# Mutating a minibinder against flagellar protein FliT

The target is flagellar protein FliT from a Porticoccaceae bacterium: MTSSDLSVVNRQAQLQQVLALSRTMVEHAGRGEWERIAELEQQRRMDMMQALREPLVEDETGEVRESLQQLMTLNGQLAEIVRSARDESVKQYNTLRDGRKATQAYQQIGTHK

The starting binder is: MDREKLKKIIEKILLAKFLEAMVKTQIEFLKGALKMIEKREFHKDDPKWEREEIIKKYEKAKKRGKKRFKKNKKKAKKLLKKL

A model of the two together, with the target as the first chain:
């Protein structure tokens, strides 16, 4: 028996690796480590493409469906964290922009004529 | 200072927009794959095998996202020079 005939085992292992990467990405998102997420997304994409390169056989369909559903849940969490952080950063940008406007208006009013 | 703060905030916003687009692209890919499994189109010897097309759409969307990110980064750099 050759190790290459472990394709069903390899697919499940690859999907579990994709899930583990996704959990790590959610952890990085919770810590605001965005460059780490971008790096892991590259690896996750490669692992996903390889895991789904061949059609499914009937007896693995349920397990693959469950893994893809778990990955959906993790991606939903990741998207929400990233969106929330984006919204917070936009607030910070607006605050700095508005503070500059207030300072400029104050300097214009506070003339020493 | 305030300029360096604004640069970091703008870069963070652009990176978050890129990551959100990539995650949403992955969600669309997964929805397609789950639908193919539900319709039994994701099995061996099925002539309706379309998984490769979904993967190609994902890769195309990722390339567009990277291109847009580079453009937005250049625009942010020009804006920071005006500050």

All structures and outcomes here are computed predictions, not laboratory measurements.

1. Does I10M/I13Q/L30Y compromise binding relative to the starting design, our first template? Binder I10 touches target Y93, I13 meets S89 and V90, and L30 sits among M48, L68, L71 and M72. Yes, predicted binding suffers badly. M10 and Q13 keep their partners, and Q13 adds a hydrogen bond to the target's S89 backbone, but Y30 loses target L68. A bulky, polar-tipped ring may fit that greasy patch poorly.

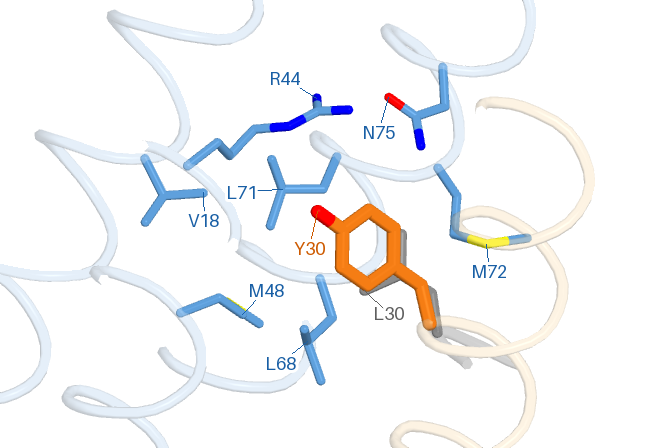
L30Y near target M48, L68, L71 and M72, with the old side chain gray, the new one orange and target residues blue. Here and below, any dashes link polar atoms that lie close in one sampled model; the text counts only contacts that most of the models share.

2. If we introduce K31F/L34Y/K44V, should we expect the binder to improve? K31 rests on target M72 and L34 on R65, L68 and Q69, while the binder's loop residue K44 touches target P55 and bonds backbone to backbone with L56. No, expect a steep decline. This mutant cannot be placed reliably on the target, so there are no contacts to explain why.

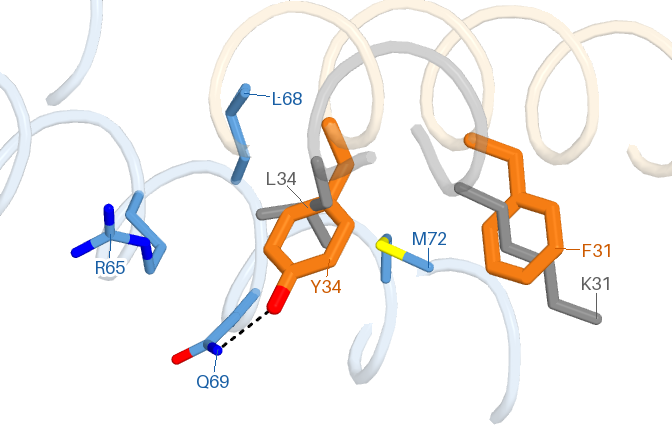
L34Y and K31F beside target R65, L68, Q69 and M72.

3. Is the L6M/A16L mutant a weaker or stronger partner for the target? On the binder's first helix, L6 touches target Y93 and L96, and A16 touches R86. Much stronger, the prediction suggests. M6 adds target R97, while L16 spreads across W34, V82, A85 and R86. Leucine probably fills hydrophobic space that alanine leaves empty, though either mutation could contribute. Both enter the template.

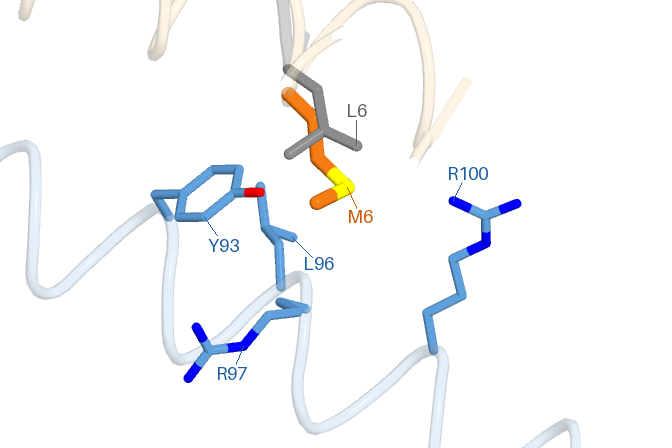
L6M beside target Y93, L96, R97 and R100.

4. Is L19A/L79K a stronger or weaker binder than the template? L19 lies against target W34, I37, A38 and V82, whereas L79, on the binder's second helix, only grazes Y93. Weaker, by prediction. A19 keeps only target V82, and K79 stays peripheral. Trimming away the hydrophobic contact at position 19 is the likelier cause.

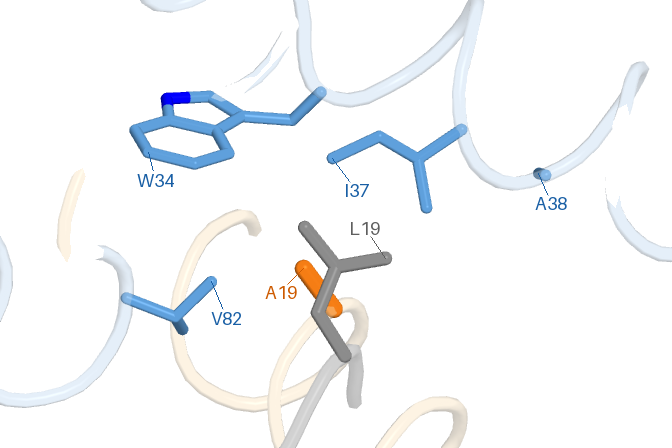
L19A beside target W34, I37, A38 and V82.

5. Would L16N/E20N help or hurt the interaction? Binder L16 covers target W34, V82, A85 and R86, and E20 touches V82 and R83 while forming a salt bridge with R86. It is predicted to hurt. N16 loses target A85, and N20 hardly reaches the surface. Short, polar asparagines seem to cover this partly hydrophobic stretch poorly.

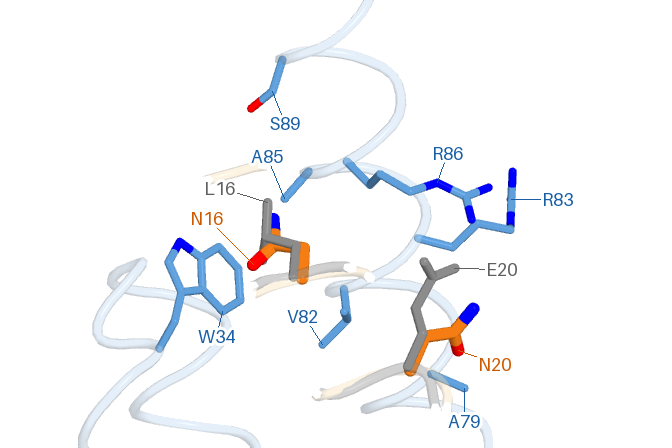
L16N and E20N near target W34, V82, R83, A85 and R86.

6. Does M22Y/R51F compromise binding relative to the template? M22 leans on target E41, and R51 on target P55. Yes, it compromises modelled binding. Y22 hydrogen-bonds to target E41, and F51 moves onto L52 and L56. However, binder R40 loses its salt bridge to target E58, and binder F42 leaves L52 and P55. That disturbance around the target's loop may outweigh the gains.

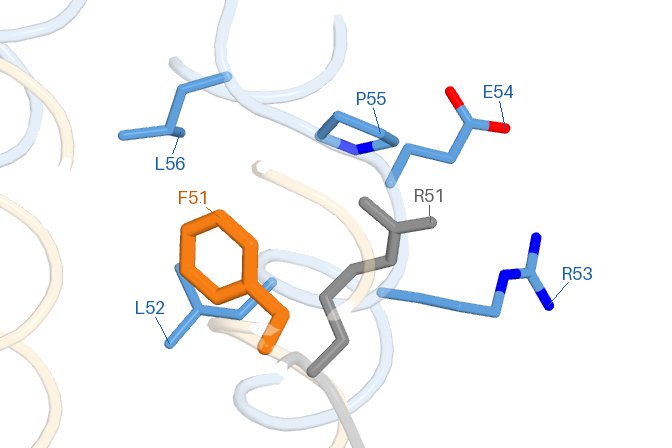
R51F beside the target stretch from L52 to L56.

7. If we introduce M22K/Q26D/L30D, should we expect an improvement? M22 touches target E41, Q26 touches R44, and L30 meets L68, L71 and M72. No, expect a decline. K22 stays on target E41, and D26 forms salt bridges with R44 and R45 but also sits near that negative E41. D30 hydrogen-bonds to target N75 and loses L68. Charge repulsion and an acid in a greasy patch are both plausible costs.

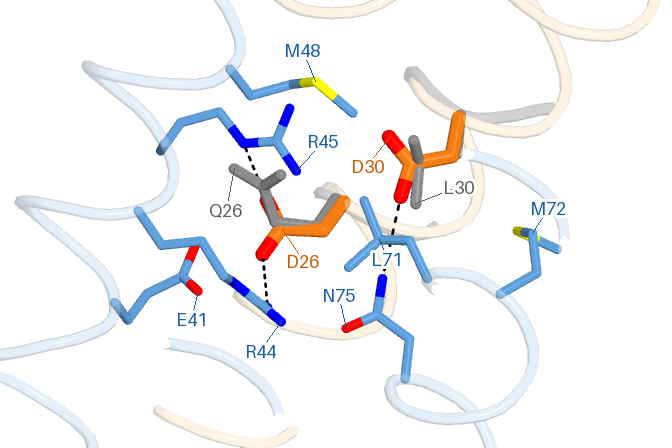
L30D and Q26D near target E41, R44, R45, L71, M72 and N75.

8. Is K17N/E20I/F42E a weaker or stronger partner for the target? K17 touches target R86, and E20 pairs with that arginine while touching V82 and R83. Binder F42 contacts target L52, E54 and P55, with a backbone hydrogen bond to L56. Stronger, it appears from the prediction. N17 hydrogen-bonds to target R86, and I20 lies across V82, R83 and R86. E42 disengages, while binder R40 gains hydrogen bonds to target T61 and the L56 backbone. Nonpolar packing and a rearranged hold on the loop may more than replace the lost contacts. All three mutations join the template.

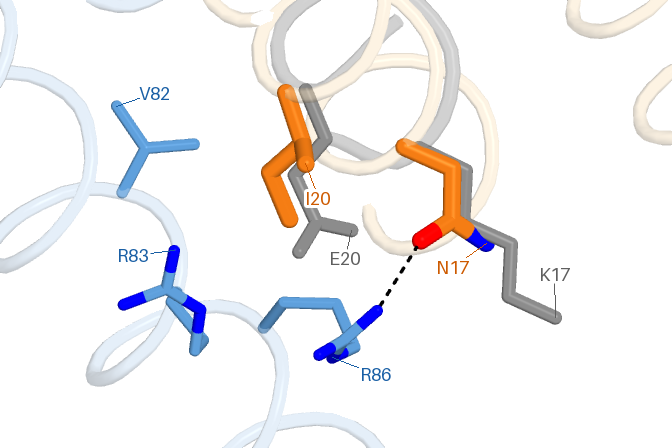
E20I and K17N beside target V82, R83 and R86.

9. Is K5R/Y58W a stronger or weaker binder than the new template? K5 just brushes target L96, and Y58 rests on R45 and M49. Neither, it is predicted to be about on par. R5 settles onto target L96, and W58 keeps the tyrosine's partners, suggesting that either aromatic ring will serve. The template stays as it is.

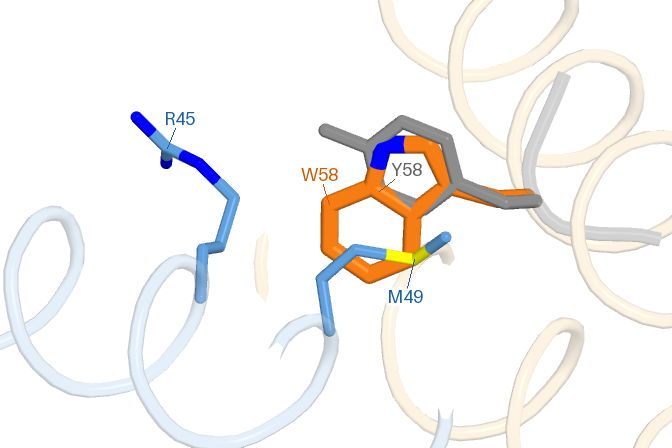
Y58W beside target R45 and M49.

10. Would V23I/Y58W help or hurt the interaction? V23 sits against target N75, L78 and A79, and Y58 against R45 and M49. Neither, really, as computed. I23 also reaches target V82 and W58 keeps the same neighbors, but binder Q26 slips off N75. There seems to be room for an extra methyl group, with little reward for it.

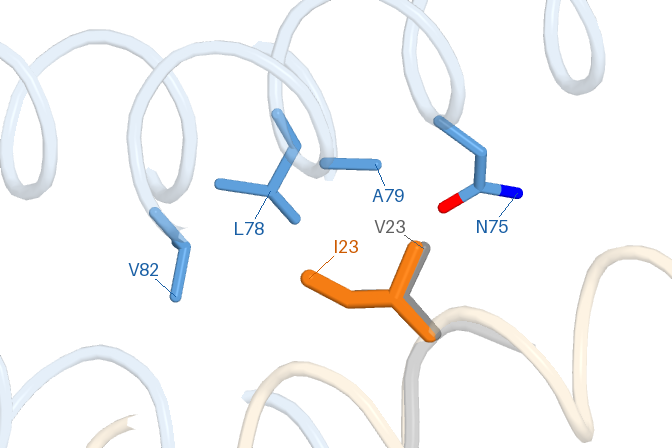
V23I among target N75, L78, A79 and V82.

11. Does I9L/Y58W compromise binding relative to the template? I9 contacts target S89, Q92 and Y93, while Y58 contacts R45 and M49. No, its predicted binding matches the template's. Both replacements keep those partners. Position 9 apparently accepts a hydrophobic side chain of the same size with different branching.

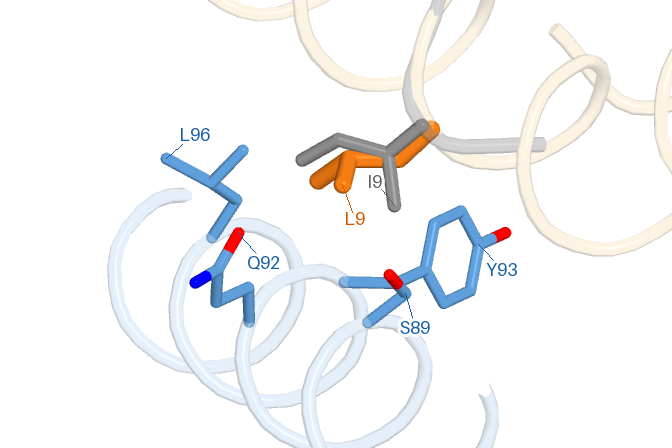
I9L near target S89, Q92, Y93 and L96.

12. If we introduce L16G/F29V, should we expect the binder to improve? L16 nestles against target W34, V82, A85 and R86, and F29 covers M48 and L52. No, expect a large decline. G16 makes only glancing contact, and V29 has no lasting partner. Two hydrophobic contacts shrink at once, and flexible glycine may also destabilize the binder's helix.

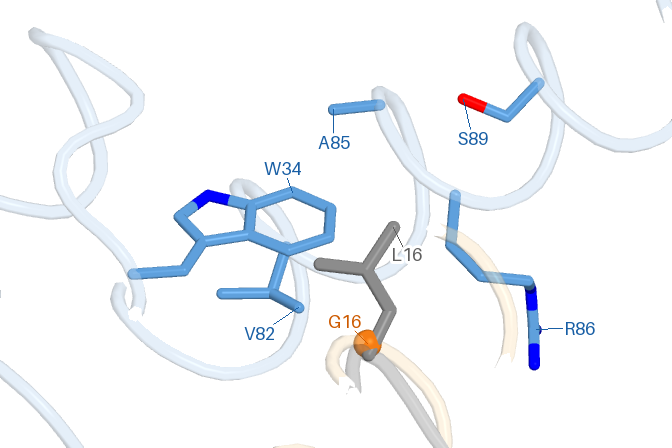
L16G near target W34, V82, A85 and R86.

13. Is A33L/Y58W a weaker or stronger partner for the target? A33 scarcely reaches target L52 and L68, and Y58 lies on R45 and M49. Apparently neither, in the prediction. L33 now presses against target L52 and L68, but W58 loses M49, and binder F29 and L30 both lose M48. The added bulk may simply trade one contact for another.

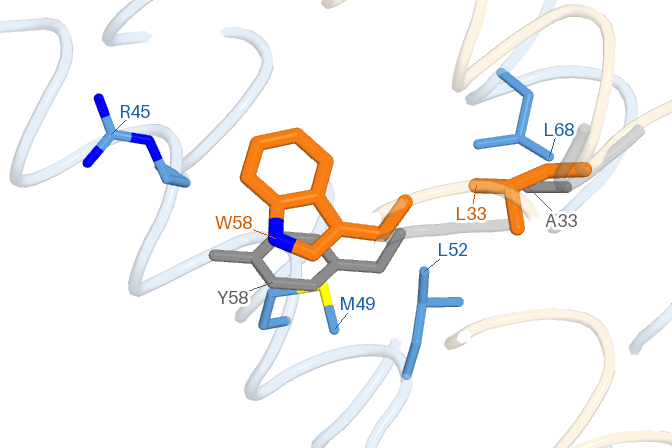
Y58W and A33L with target R45, M49, L52 and L68.

14. Is K12R/L34R a stronger or weaker binder than the template? K12 skims target W34 and S89, while L34 lies along R65, L68 and Q69. Neither, the two are computed to be about level. R12 remains marginal, and R34 shifts to target M72. Arginine's long aliphatic stem may let it stand in for leucine here.

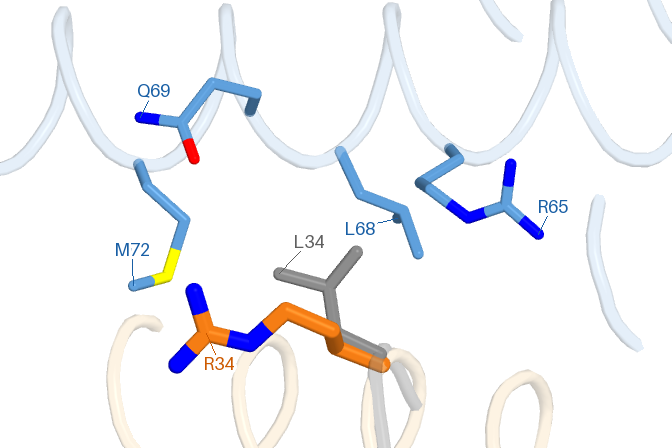
L34R near target R65, L68, Q69 and M72.

15. Would R40L/R51V help or hurt the interaction? Binder R40 rests on target L56, hydrogen-bonds to its backbone and to T61, and forms a salt bridge with E58. R51 pairs with target E54. Hurt, according to the prediction. L40 touches target L56 and T61, and V51 touches R53, but the arginines' polar bonds vanish, and binder E50 releases the target's loop. Nonpolar contact seems a poor substitute for that network.

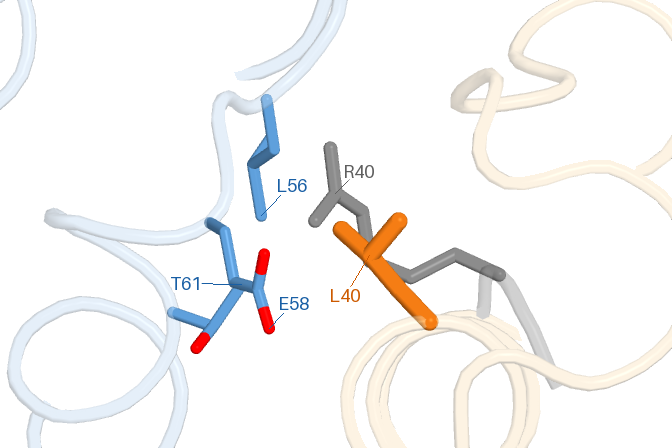
R40L beside target L56, E58 and T61.

16. Does I9G/L16E/E50K compromise binding relative to the template? I9 meets target S89, Q92 and Y93, and L16 meets W34, V82, A85 and R86. Binder E50 touches target P55 and hydrogen-bonds to the L56 backbone. Yes, expected binding falls. G9 and K50 lose steady contact, while E16 keeps its neighbors and adds hydrogen bonds to target W34 and S89. Those bonds probably cannot repay the lost contacts and the cost of partly burying a charge.

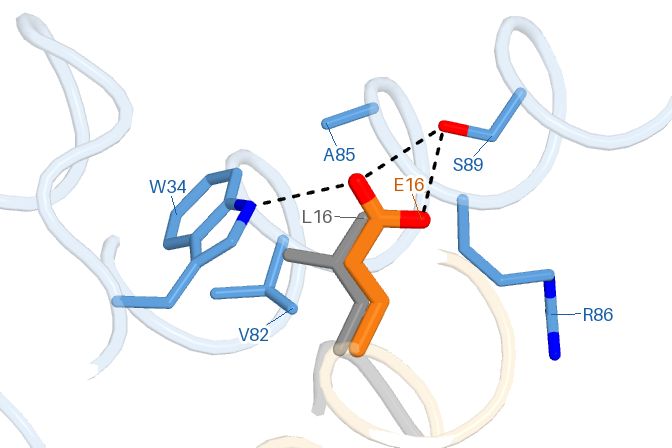
L16E among target W34, V82, A85, R86 and S89.

17. If we introduce M22K/Q26D/R40L, should we expect an improvement? M22 touches target E41, Q26 touches R44 and N75, and R40 holds L56, E58 and T61. No, expect a decline. K22 keeps its partner, and D26 again pairs with target R44 and R45 while lying close to the like-charged E41. L40 only grazes target E58 and T61. Losing the arginine's bonds is a likely cost, perhaps compounded by repulsion at position 26.

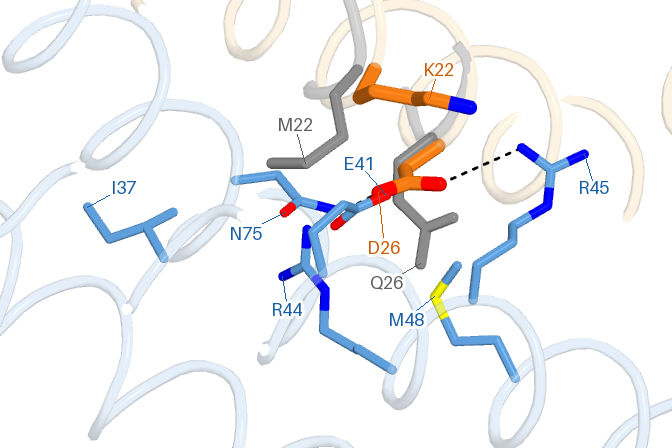
Q26D and M22K near target E41, R44, R45, M48 and N75.

18. Is Q26N/R40G a weaker or stronger partner for the target? Q26 lies against target R44 and N75, and R40 bonds to L56, E58 and T61. Weaker, as modelled. N26 trades its contacts for a hydrogen bond to target E41, G40 holds nothing steadily, and binder E50 again leaves the loop. This points once more to R40, although no mutant changes it alone.

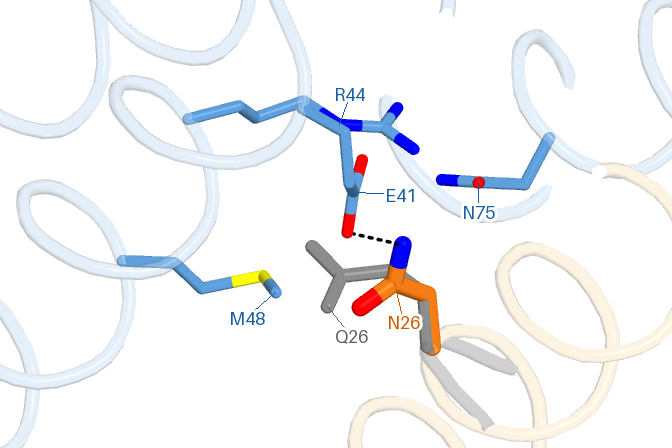
Q26N near target E41, R44, M48 and N75.

19. Is K5R/P47V/Y58W a stronger or weaker binder than the template? K5 and P47 lightly brush target L96 and P55, respectively, and Y58 rests on R45 and M49. Far weaker, by prediction. R5 and W58 sit as in mutant 9, which matches the template, so P47V is implicated. V47 has no stable contact, binder R40 loses its bonds to target E58 and T61, and binder E50 slips off P55. Proline may shape the start of the second helix in a way that positions these residues.

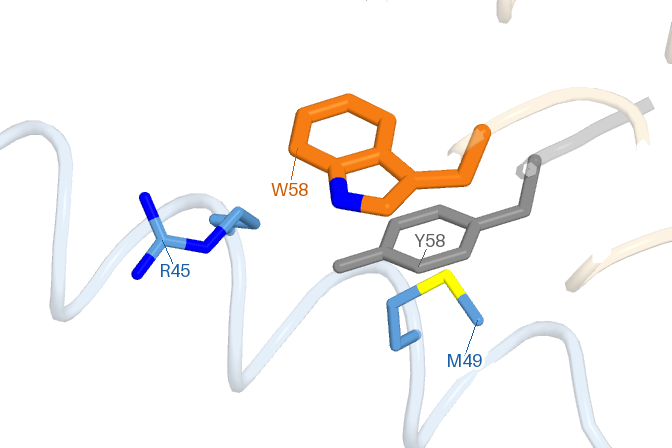
Y58W with target R45 and M49.

The best design overall is mutant 8, which carries L6M, A16L, K17N, E20I and F42E. Its interface is confidently modelled, and it is predicted to bind far better than the starting design.

Its sequence is: MDREKMKKIIEKILLLNFLIAMVKTQIEFLKGALKMIEKREEHKDDPKWEREEIIKKYEKAKKRGKKRFKKNKKKAKKLLKKL

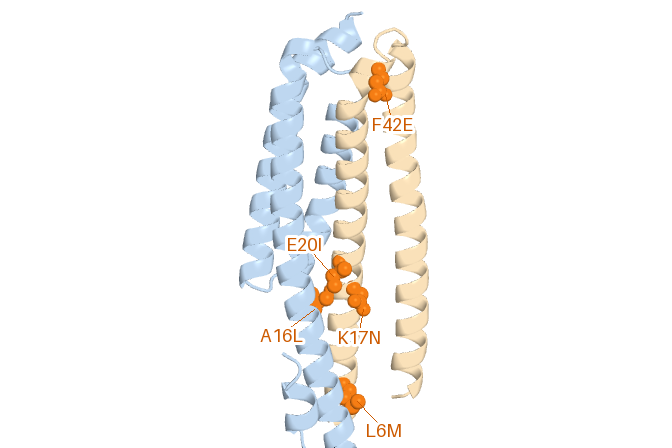
The final complex, with the target pale blue, the binder pale orange and side chains that differ from the start as orange spheres.

So what does FliT want from a binder? The predictions favor a long hydrophobic face on the first helix. Binder M6, I9, I10 and I13 cover the target from S89 to R97. L16, L19 and I20 supply sizable aliphatic side chains around target W34, V82 and R86, with N17 hydrogen-bonding alongside. Farther on, binder F29 and L30 cover the patch formed by target M48, L52, L68, L71 and M72.

Around the target's loop, the predictions favor polar partners: arginine at binder position 40 for target L56, E58 and T61, glutamate at 50 for the L56 backbone, and arginine at 51 for E54. They also favor keeping binder P47, despite its slight direct contact.

Most of these preferences are inferred from combined mutations. With that caution, the predictions argue against shrinking binder positions 9, 16, 19 or 29, putting polar or charged groups at 16 or 30, and removing R40. Extra bulk at 23, 33 or 58 appears tolerated, but brings no predicted gain.